Designing a minibinder for a MarR-type protein

The target is an HTH marR-type domain-containing protein from Lactobacillaceae, or possibly one domain of it: MKMAHTFYTDCSYFTAAKYTREITRIANQDFKPTGMPAAYAYILLTLEDYDELSINDLVDLLGYERSSLMRMLDKLAKQQLIEIDQVSHKNRIRLAAGSADMLKLANECLTTYSAHSQQLLGATVSKALTSGLVAATSQLQK

The starting design is a 65-residue minibinder: MLRELRNKLKGAYDYYVFNLRIAGYKYQRDRAARAPGARRKFRRLLRQARRWYRQDLRKVFAEFQ

Predicted starting complex, target first:
């Protein structure tokens, strides 16, 4: 008798990757009014919380792969949503003066996504999952 | 060790290319705005990007000598 593998339900890499694909689809749907994928919107939302950041700061906060982040920053700068100052080796990045409308829209989409994901997962599961992911990520970064 | 060296060299190159693209974007924006000194600023940013790239390369090779 052939026994099936158990990783479908007991491997954190497999199950997290599957979850990530599903939740990314949902996030991109909810951020669609911005005209960009959710990942781009989170860059702008992060910059809203800080005066200015370096590329290394953004990598640390967002967890994005560095070359991917740089391509995204190039696109955001060309859309005049961010300013990139080349006054230091590591650049300084901040929101552009004309980003206010996009930020308002991104915040509305964030609210929509937060409510939508909580509805789909349930508040208890959503909270437990998020707390577990934060803790696990912290441990893996040691 | 060779993979780590390759990764660091790619990182330095990617950062150099990024600075070139941003310099180019600023030049096109400055030209569209008829900003004085646009070409001089562009050339300065290119020289700076090249200087930082050389600095990054020196750091990488010093680490792996």
């Amino acid at each position: 008798m052939k026994m099936a593998h158990t990783f479908y339900t007991d491997c954190s890499y497999f199950t997290a990757a599957k979850y990530t694909r599903e939740i990314t689809r949902i996030a991109n749907q909810d951020f669609k009014p911005t005209g960009m994928p959710a990942a781009y919107a989170y860059i702008l939302l992060t910059l809203e919380d800080y005066d200015e950041l370096s590329i290394n700061d953004l990598v640390d906060l967002l967890g994005y792969e560095r070359s991917s982040l740089m391509r995204m920053l190039d696109k955001l700068a060309k859309q005049q949503l961010i300013e990139i100052d080349q006054v230091s080796h590591k650049n300084r990045i901040r929101l552009a003066a004309g980003s206010a409308d996009m930020l308002k829209l991104a915040n509305e989409c964030l609210t929509t996504y937060s409510a939508h994901s909580q509805q789909l997962l349930g508040a208890t599961v959503s909270k437990a999952l998020t707390s577990g992911l934060v803790a696990a990520t912290s441990q893996l970064q040691k | 060790m060779l993979r780590e060296l390759r990764n660091k060299l790619k990182g330095a190159y990617d950062y150099y290319v990024f600075n070139l693209r941003i310099a180019g974007y600023k030049y096109q924006r400055d030209r569209a705005a008829r900003a004085p000194g646009a070409r001089r600023k562009f050339r300065r940013l290119l020289r700076q990007a090249r200087r930082w790239y050389r600095q990054d390369l020196r750091k990488v090779f010093a680490e792996f000598q």

The site combines target helices, carrying I55, M70, L73, D74, A77 and K78, with a strand and loop running from I84 to N91. The binder's first helix lies across both parts, and its second helix meets the loop. All structures here are computed, and whether binding rises or falls is a prediction that no measurement has checked. Each trial modifies the current lead, the best design so far.

Q: Binder A23, in the first helix, only grazes target Q86. What does A23V do?

A: Computed binding stays about level, and the starting design remains the current lead. V23 also just brushes Q86, so the added bulk probably finds little to grip.

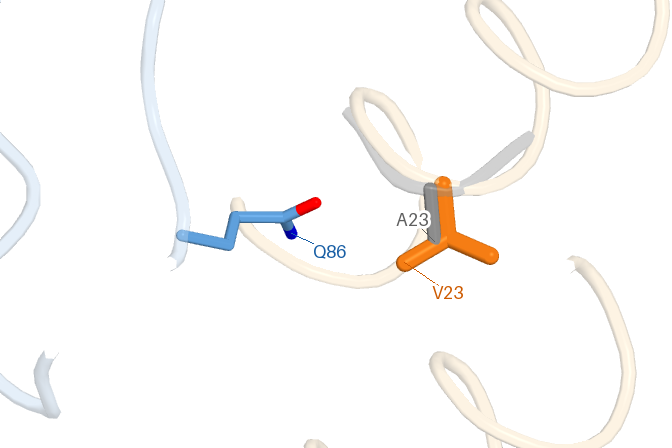
A23V beside target Q86, with the old side chain in gray, the new one in orange and target residues in blue. Here and below, any dashes link polar atoms that lie close in one sampled model; the text counts only contacts that most of the models share.

Q: Binder L45, in the second helix, rests against target Q86. What follows from L45M?

A: There is a predicted gain, and L45M is carried forward. M45 still lies against Q86. Binder R21 is no longer near the like charge of target K78, but hydrogen bonds from binder Y25 to target A77 and binder K26 to target Q86 disappear. The longer, more flexible methionine may fit the loop better, though the contacts do not settle this.

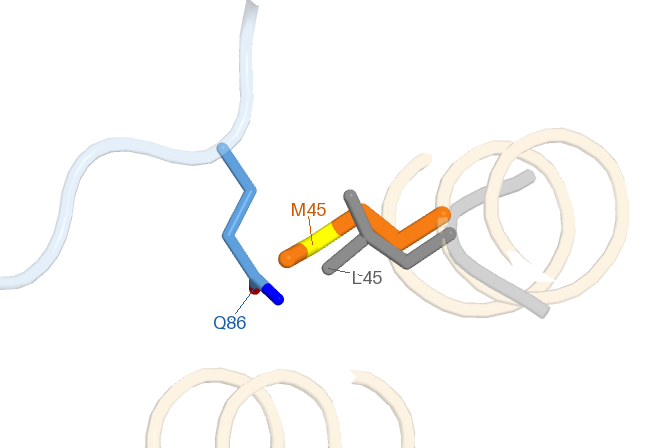
L45M beside target Q86.

Q: Binder I22, in the first helix, sits against target I84 and Q86. How does I22G fare?

A: The predicted loss is large, and the binder can no longer be placed reliably. Glycine removes the nonpolar side chain and tends to destabilize helices, and either effect could be responsible.

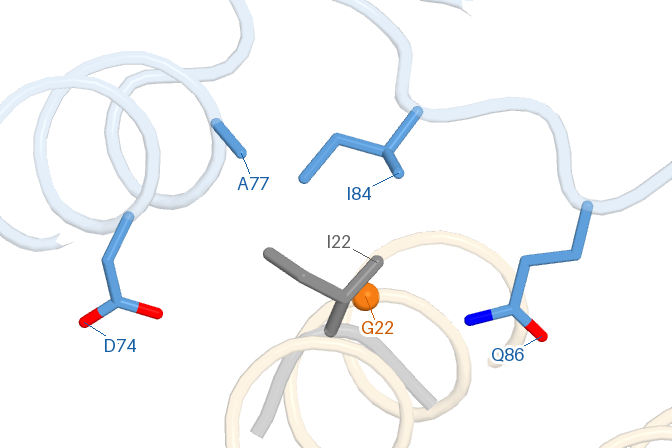
I22G with target D74, A77, I84 and Q86.

Q: Binder D14, in the first helix, makes only glancing contact with target M70. What happens when D14R reverses its charge?

A: Computed binding goes down. R14 skims target S67 and M70, while binder Y15 loses its packing against M70. Arginine may disturb its neighbor without finding a useful partner of its own.

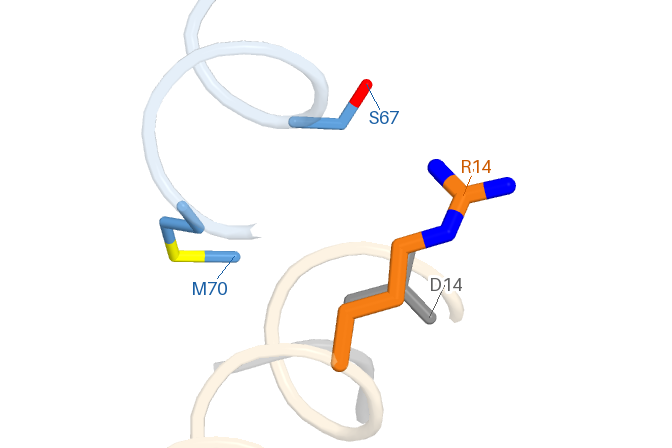
D14R with target S67 and M70.

Q: Binder A23 is just within reach of target Q86. What comes of the longer side chain in A23L?

A: The predicted effect is roughly neutral, and the mutation is not kept. L23 does pack against Q86, and binder Y25 regains its bond to the backbone of target A77, but binder R21 again approaches target K78. These changes may offset one another.

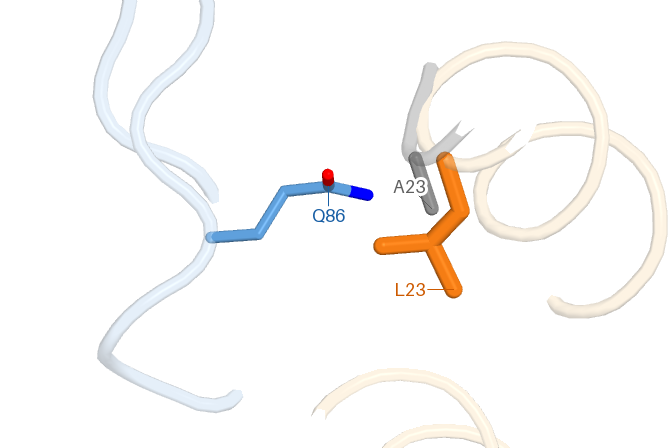
A23L beside target Q86.

Q: Binder R29, in the first helix, forms a salt bridge with target E83 and both touches and hydrogen-bonds to target Q80. What does R29S do?

A: It brings a predicted loss. S29 keeps a hydrogen bond to Q80 but neither the packing nor the salt bridge, which probably need a long, positive side chain. Binder K26 also loses its bond to target I84, and binder W52 its contact with target V87.

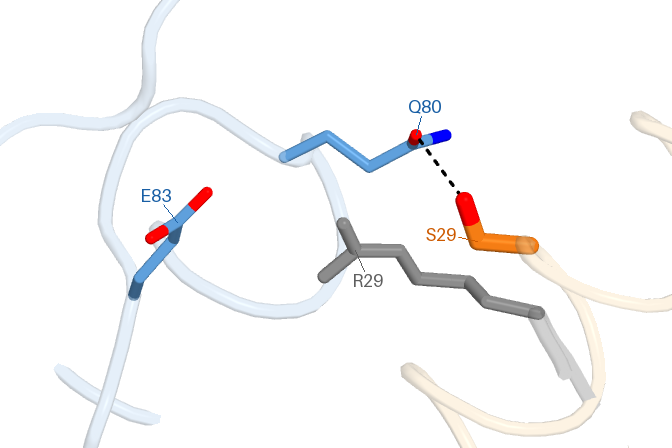
R29S with target Q80 and E83.

Q: Binder M45 lies against target Q86. How does M45N compare?

A: The predicted effect is negative. N45 still meets Q86, but the surrounding contacts shift. New backbone bonds appear, while binder Y15 loses its bond to target H89, binder N19 its bond to Q86, and binder W52 its contact with target V87. A short, polar residue may support this loop less well than methionine.

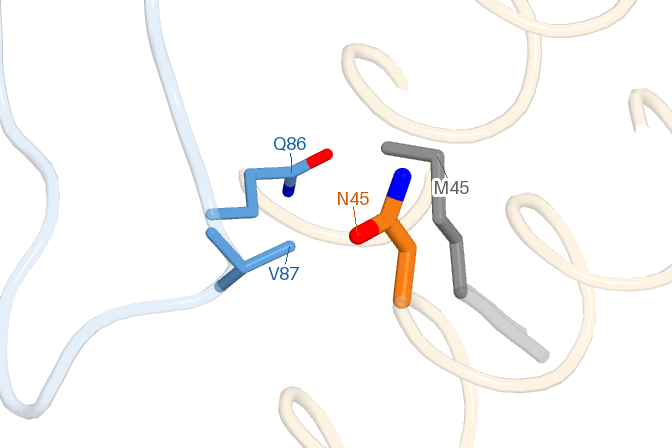
M45N with target Q86 and V87.

Q: Binder N19, in the first helix, hydrogen-bonds to target Q86 and N91, and binder W52, in the second, covers the target loop from Q86 to H89. What do N19D and W52F do together?

A: Computed binding drops sharply, with no dependable model of the complex. Aspartate replaces a hydrogen-bond donor with a negative charge, and phenylalanine offers the loop a smaller ring. Either could matter, and this trial cannot separate them.

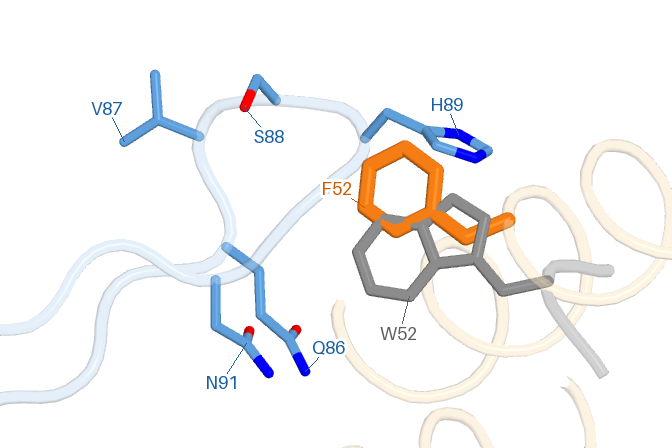
W52F with target Q86, V87, S88, H89 and N91.

Q: In the first helix, binder F18 nestles among target I55, M70, L73, D74 and I84, and binder K26 hydrogen-bonds to the backbone of I84. What is the effect of F18Q with K26Y?

A: The pair gives a large predicted loss and leaves the binder's position uncertain. A polar amide in a mostly hydrophobic pocket is a plausible cause, although the bulky tyrosine may contribute.

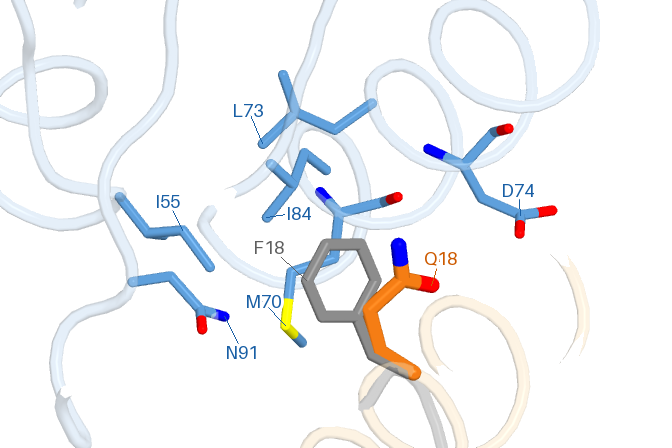
F18Q, laid onto the earlier design's pose, with target I55, M70, L73, D74, I84 and N91.

Q: Binder N19 bonds to target Q86 and N91, and binder K26 to the backbone of target I84. What about N19E with K26G?

A: The predicted effect is strongly negative. E19 keeps only the bond from its own backbone to Q86, G26 makes no lasting contact, and binder R29 loses its salt bridge to target E83. The lost polar contacts probably matter, and glycine may loosen the helix, but neither mutation can be singled out.

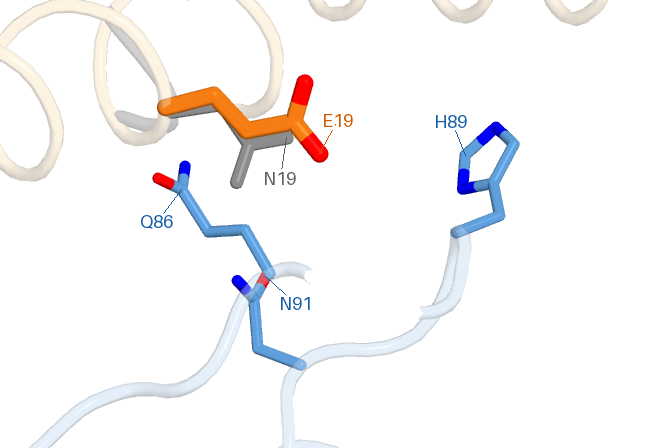
N19E with target Q86, H89 and N91.

Q: Binder A23 brushes target Q86, while binder R29 engages target Q80 and E83. How do A23S and R29D fare together?

A: Computed binding falls. S23 remains marginal, and D29 bonds to Q80 but has no salt bridge. Binder Y15 loses contact with target M70, though binder Y15 and Q48 gain bonds to the target loop's backbone. A negative charge near E83 is a likely cost, in line with R29S, but serine's share is unknown.

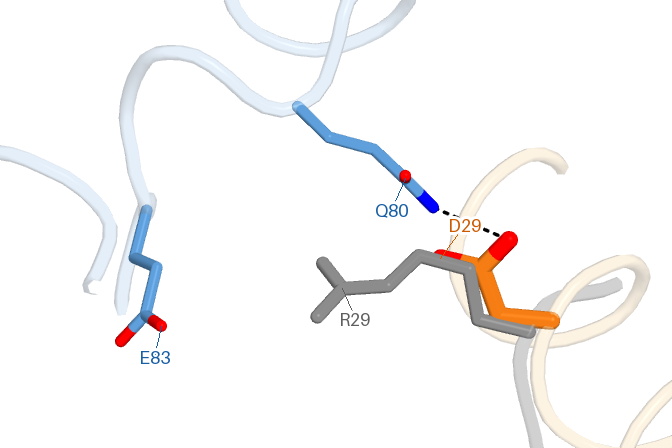
R29D with target Q80 and E83.

Q: Binder F18 occupies the pocket lined by target I55, M70, L73, D74 and I84. What happens with F18L alone?

A: A large predicted loss follows, and no trustworthy bound arrangement emerges. Leucine is also hydrophobic, so the pocket appears to need the size or flat shape of the aromatic ring as well.

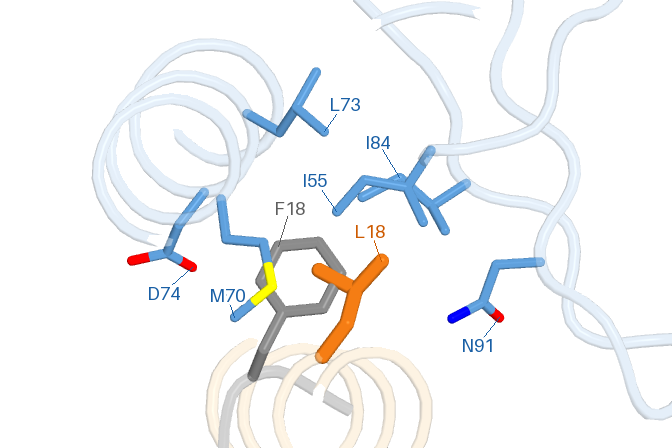
F18L with target I55, M70, L73, D74, I84 and N91.

Q: Binder Y25, in the first helix, hydrogen-bonds to target D74 and lies against D74, A77 and K78, while binder M45 meets target Q86. What do Y25H and M45F do?

A: Computed binding goes up, and both mutations enter the current lead. H25 keeps the bond to D74 and the packing against A77 and K78, while F45 rests on Q86. A compact ring may suit the target helix, or a broad one may cover Q86 better. With no new partners, the contacts do not show which mutation helps.

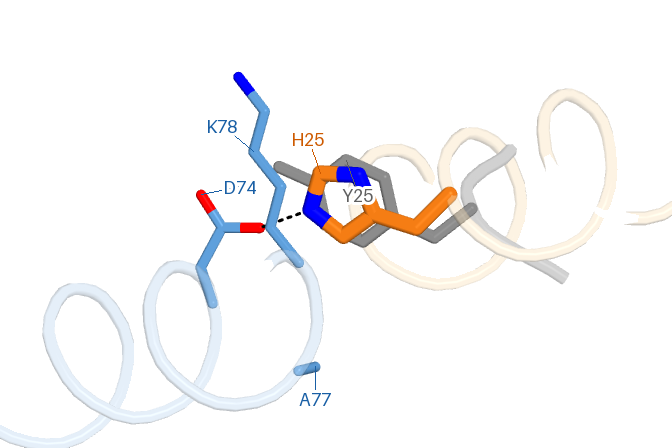
Y25H with target D74, A77 and K78.

Q: Binder D14 skims target S67 and M70, and binder K26 now bonds to both target Q86 and the backbone of target I84. What follows from D14H with K26E?

A: The result is a predicted loss. H14 stays peripheral, while E26 loses both bonds and hardly reaches Q86. Binder N19 also loses a bond to Q86, though binder R21 gains a salt bridge with target D74. Glutamate cannot donate hydrogen bonds as lysine does, which may explain the result, but D14H could contribute.

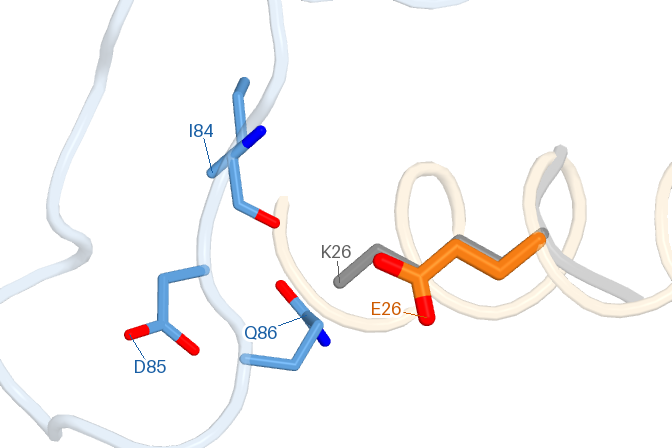
K26E with target I84, D85 and Q86.

Q: In the first helix, binder R21 leans on target D74, and binder I22 on target I84 and Q86. How does R21M with I22M turn out?

A: Computed binding falls steeply, and the modelled complex is too uncertain to read. Methionine may fit less snugly than branched isoleucine, and losing the positive charge beside D74 may also hurt.

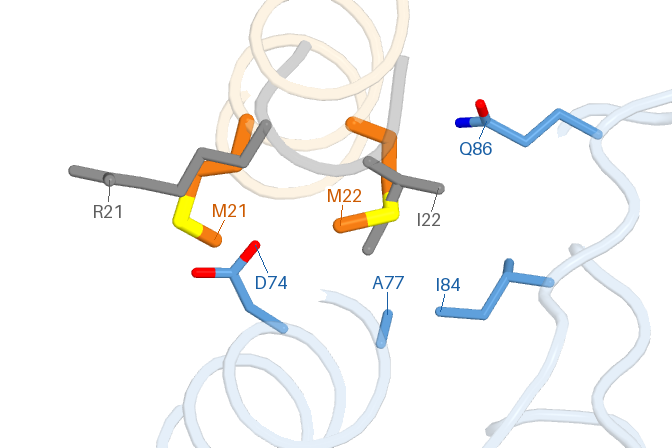
R21M and I22M with target D74, A77, I84 and Q86.

Q: Binder R21 lies against target D74. What does R21H do by itself?

A: Its predicted effect is negative. H21 keeps the contact and adds a hydrogen bond to D74, but binder F45 loses its packing against target Q86. The new bond may not make up for that contact or for arginine's charge.

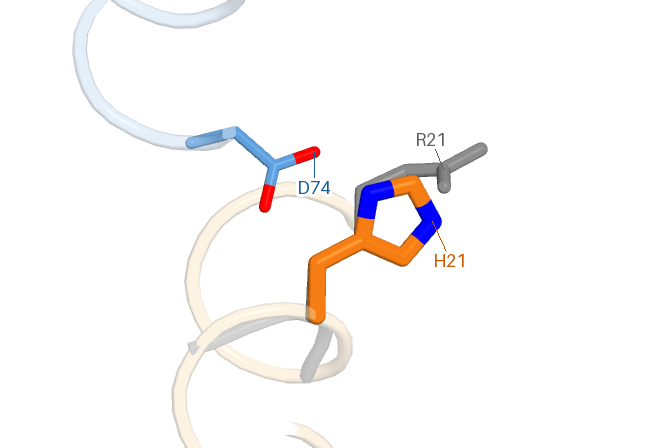
R21H beside target D74.

Q: Binder H25 bonds to target D74 and touches target A77 and K78, while binder K26 bonds to target I84 and Q86. What comes of H25W with K26L?

A: There is a large predicted loss, with no reliable placement of the binder. Tryptophan may crowd the target helix, and leucine's side chain cannot form hydrogen bonds. Their separate effects are unknown.

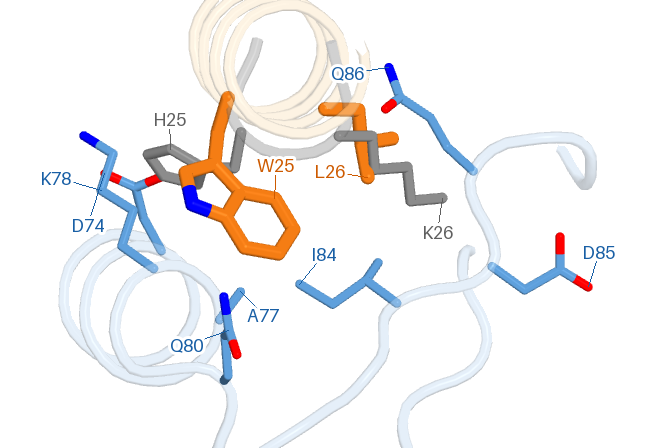
H25W and K26L with target D74, A77, K78, Q80, I84, D85 and Q86.

Q: Binder N19 bonds to target Q86 and N91, and binder D56, in the second helix, bonds to target H89. What do N19A and D56L do together?

A: Computed binding goes far down, and where the binder sits becomes unclear. Both mutations remove polar groups facing the target loop, so either or both may weaken the hold on it.

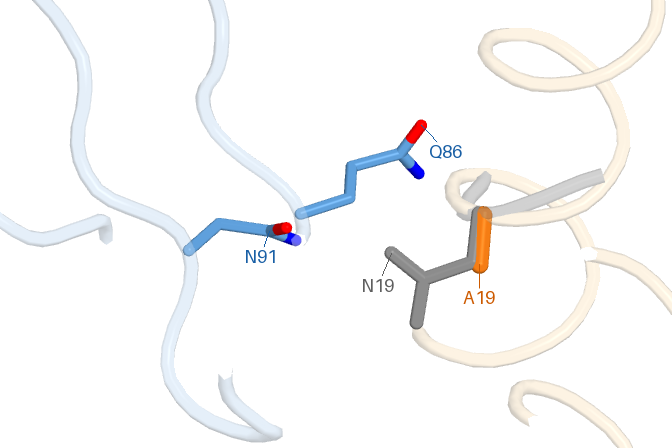
N19A, laid onto the earlier design's pose, with target Q86 and N91.

The best design overall carries Y25H and L45F, the latter reached by way of methionine. It shows a large predicted gain over the start, and its interface is modelled with confidence.

Its sequence is: MLRELRNKLKGAYDYYVFNLRIAGHKYQRDRAARAPGARRKFRRFLRQARRWYRQDLRKVFAEFQ

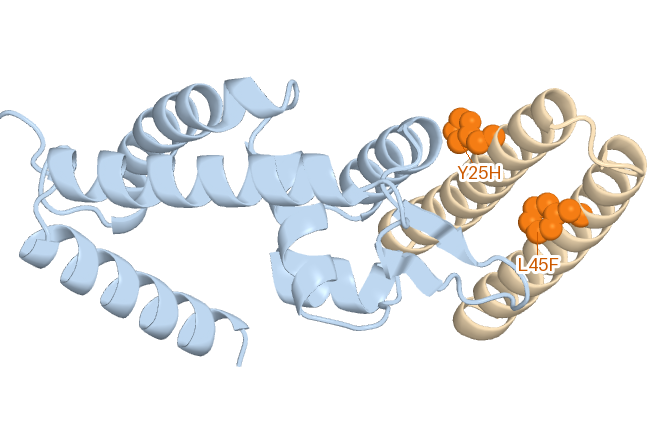
The whole final complex, with the target in pale blue, the binder in pale orange and side chains that differ from the start as orange spheres.

The predictions favor a binder whose first helix sets an aromatic F18 among target I55, M70, L73 and I84, with a nonpolar I22 against target I84 and Q86. They also favor keeping the hydrogen-bond donors N19 and K26 facing the target's strand and loop, although that evidence comes from paired mutations. Binder Y15, W52 and D56 complete the modelled hold on the loop, but none is tested alone.

Around this core, the predictions favor a large nonpolar side chain at binder position 45, with F45 and H25 the best combination tried, and arginine at position 21 beside target D74. Binder R29 is preferred to serine, though its contacts do not persist in the final model, and position 23 accepts valine or leucine without benefit. They argue against shrinking binder F18 or I22, placing asparagine at 45 or arginine at 14, and combinations that put acidic residues at 19, 26 or 29 or strip away hydrogen bonds to the target's strand and loop.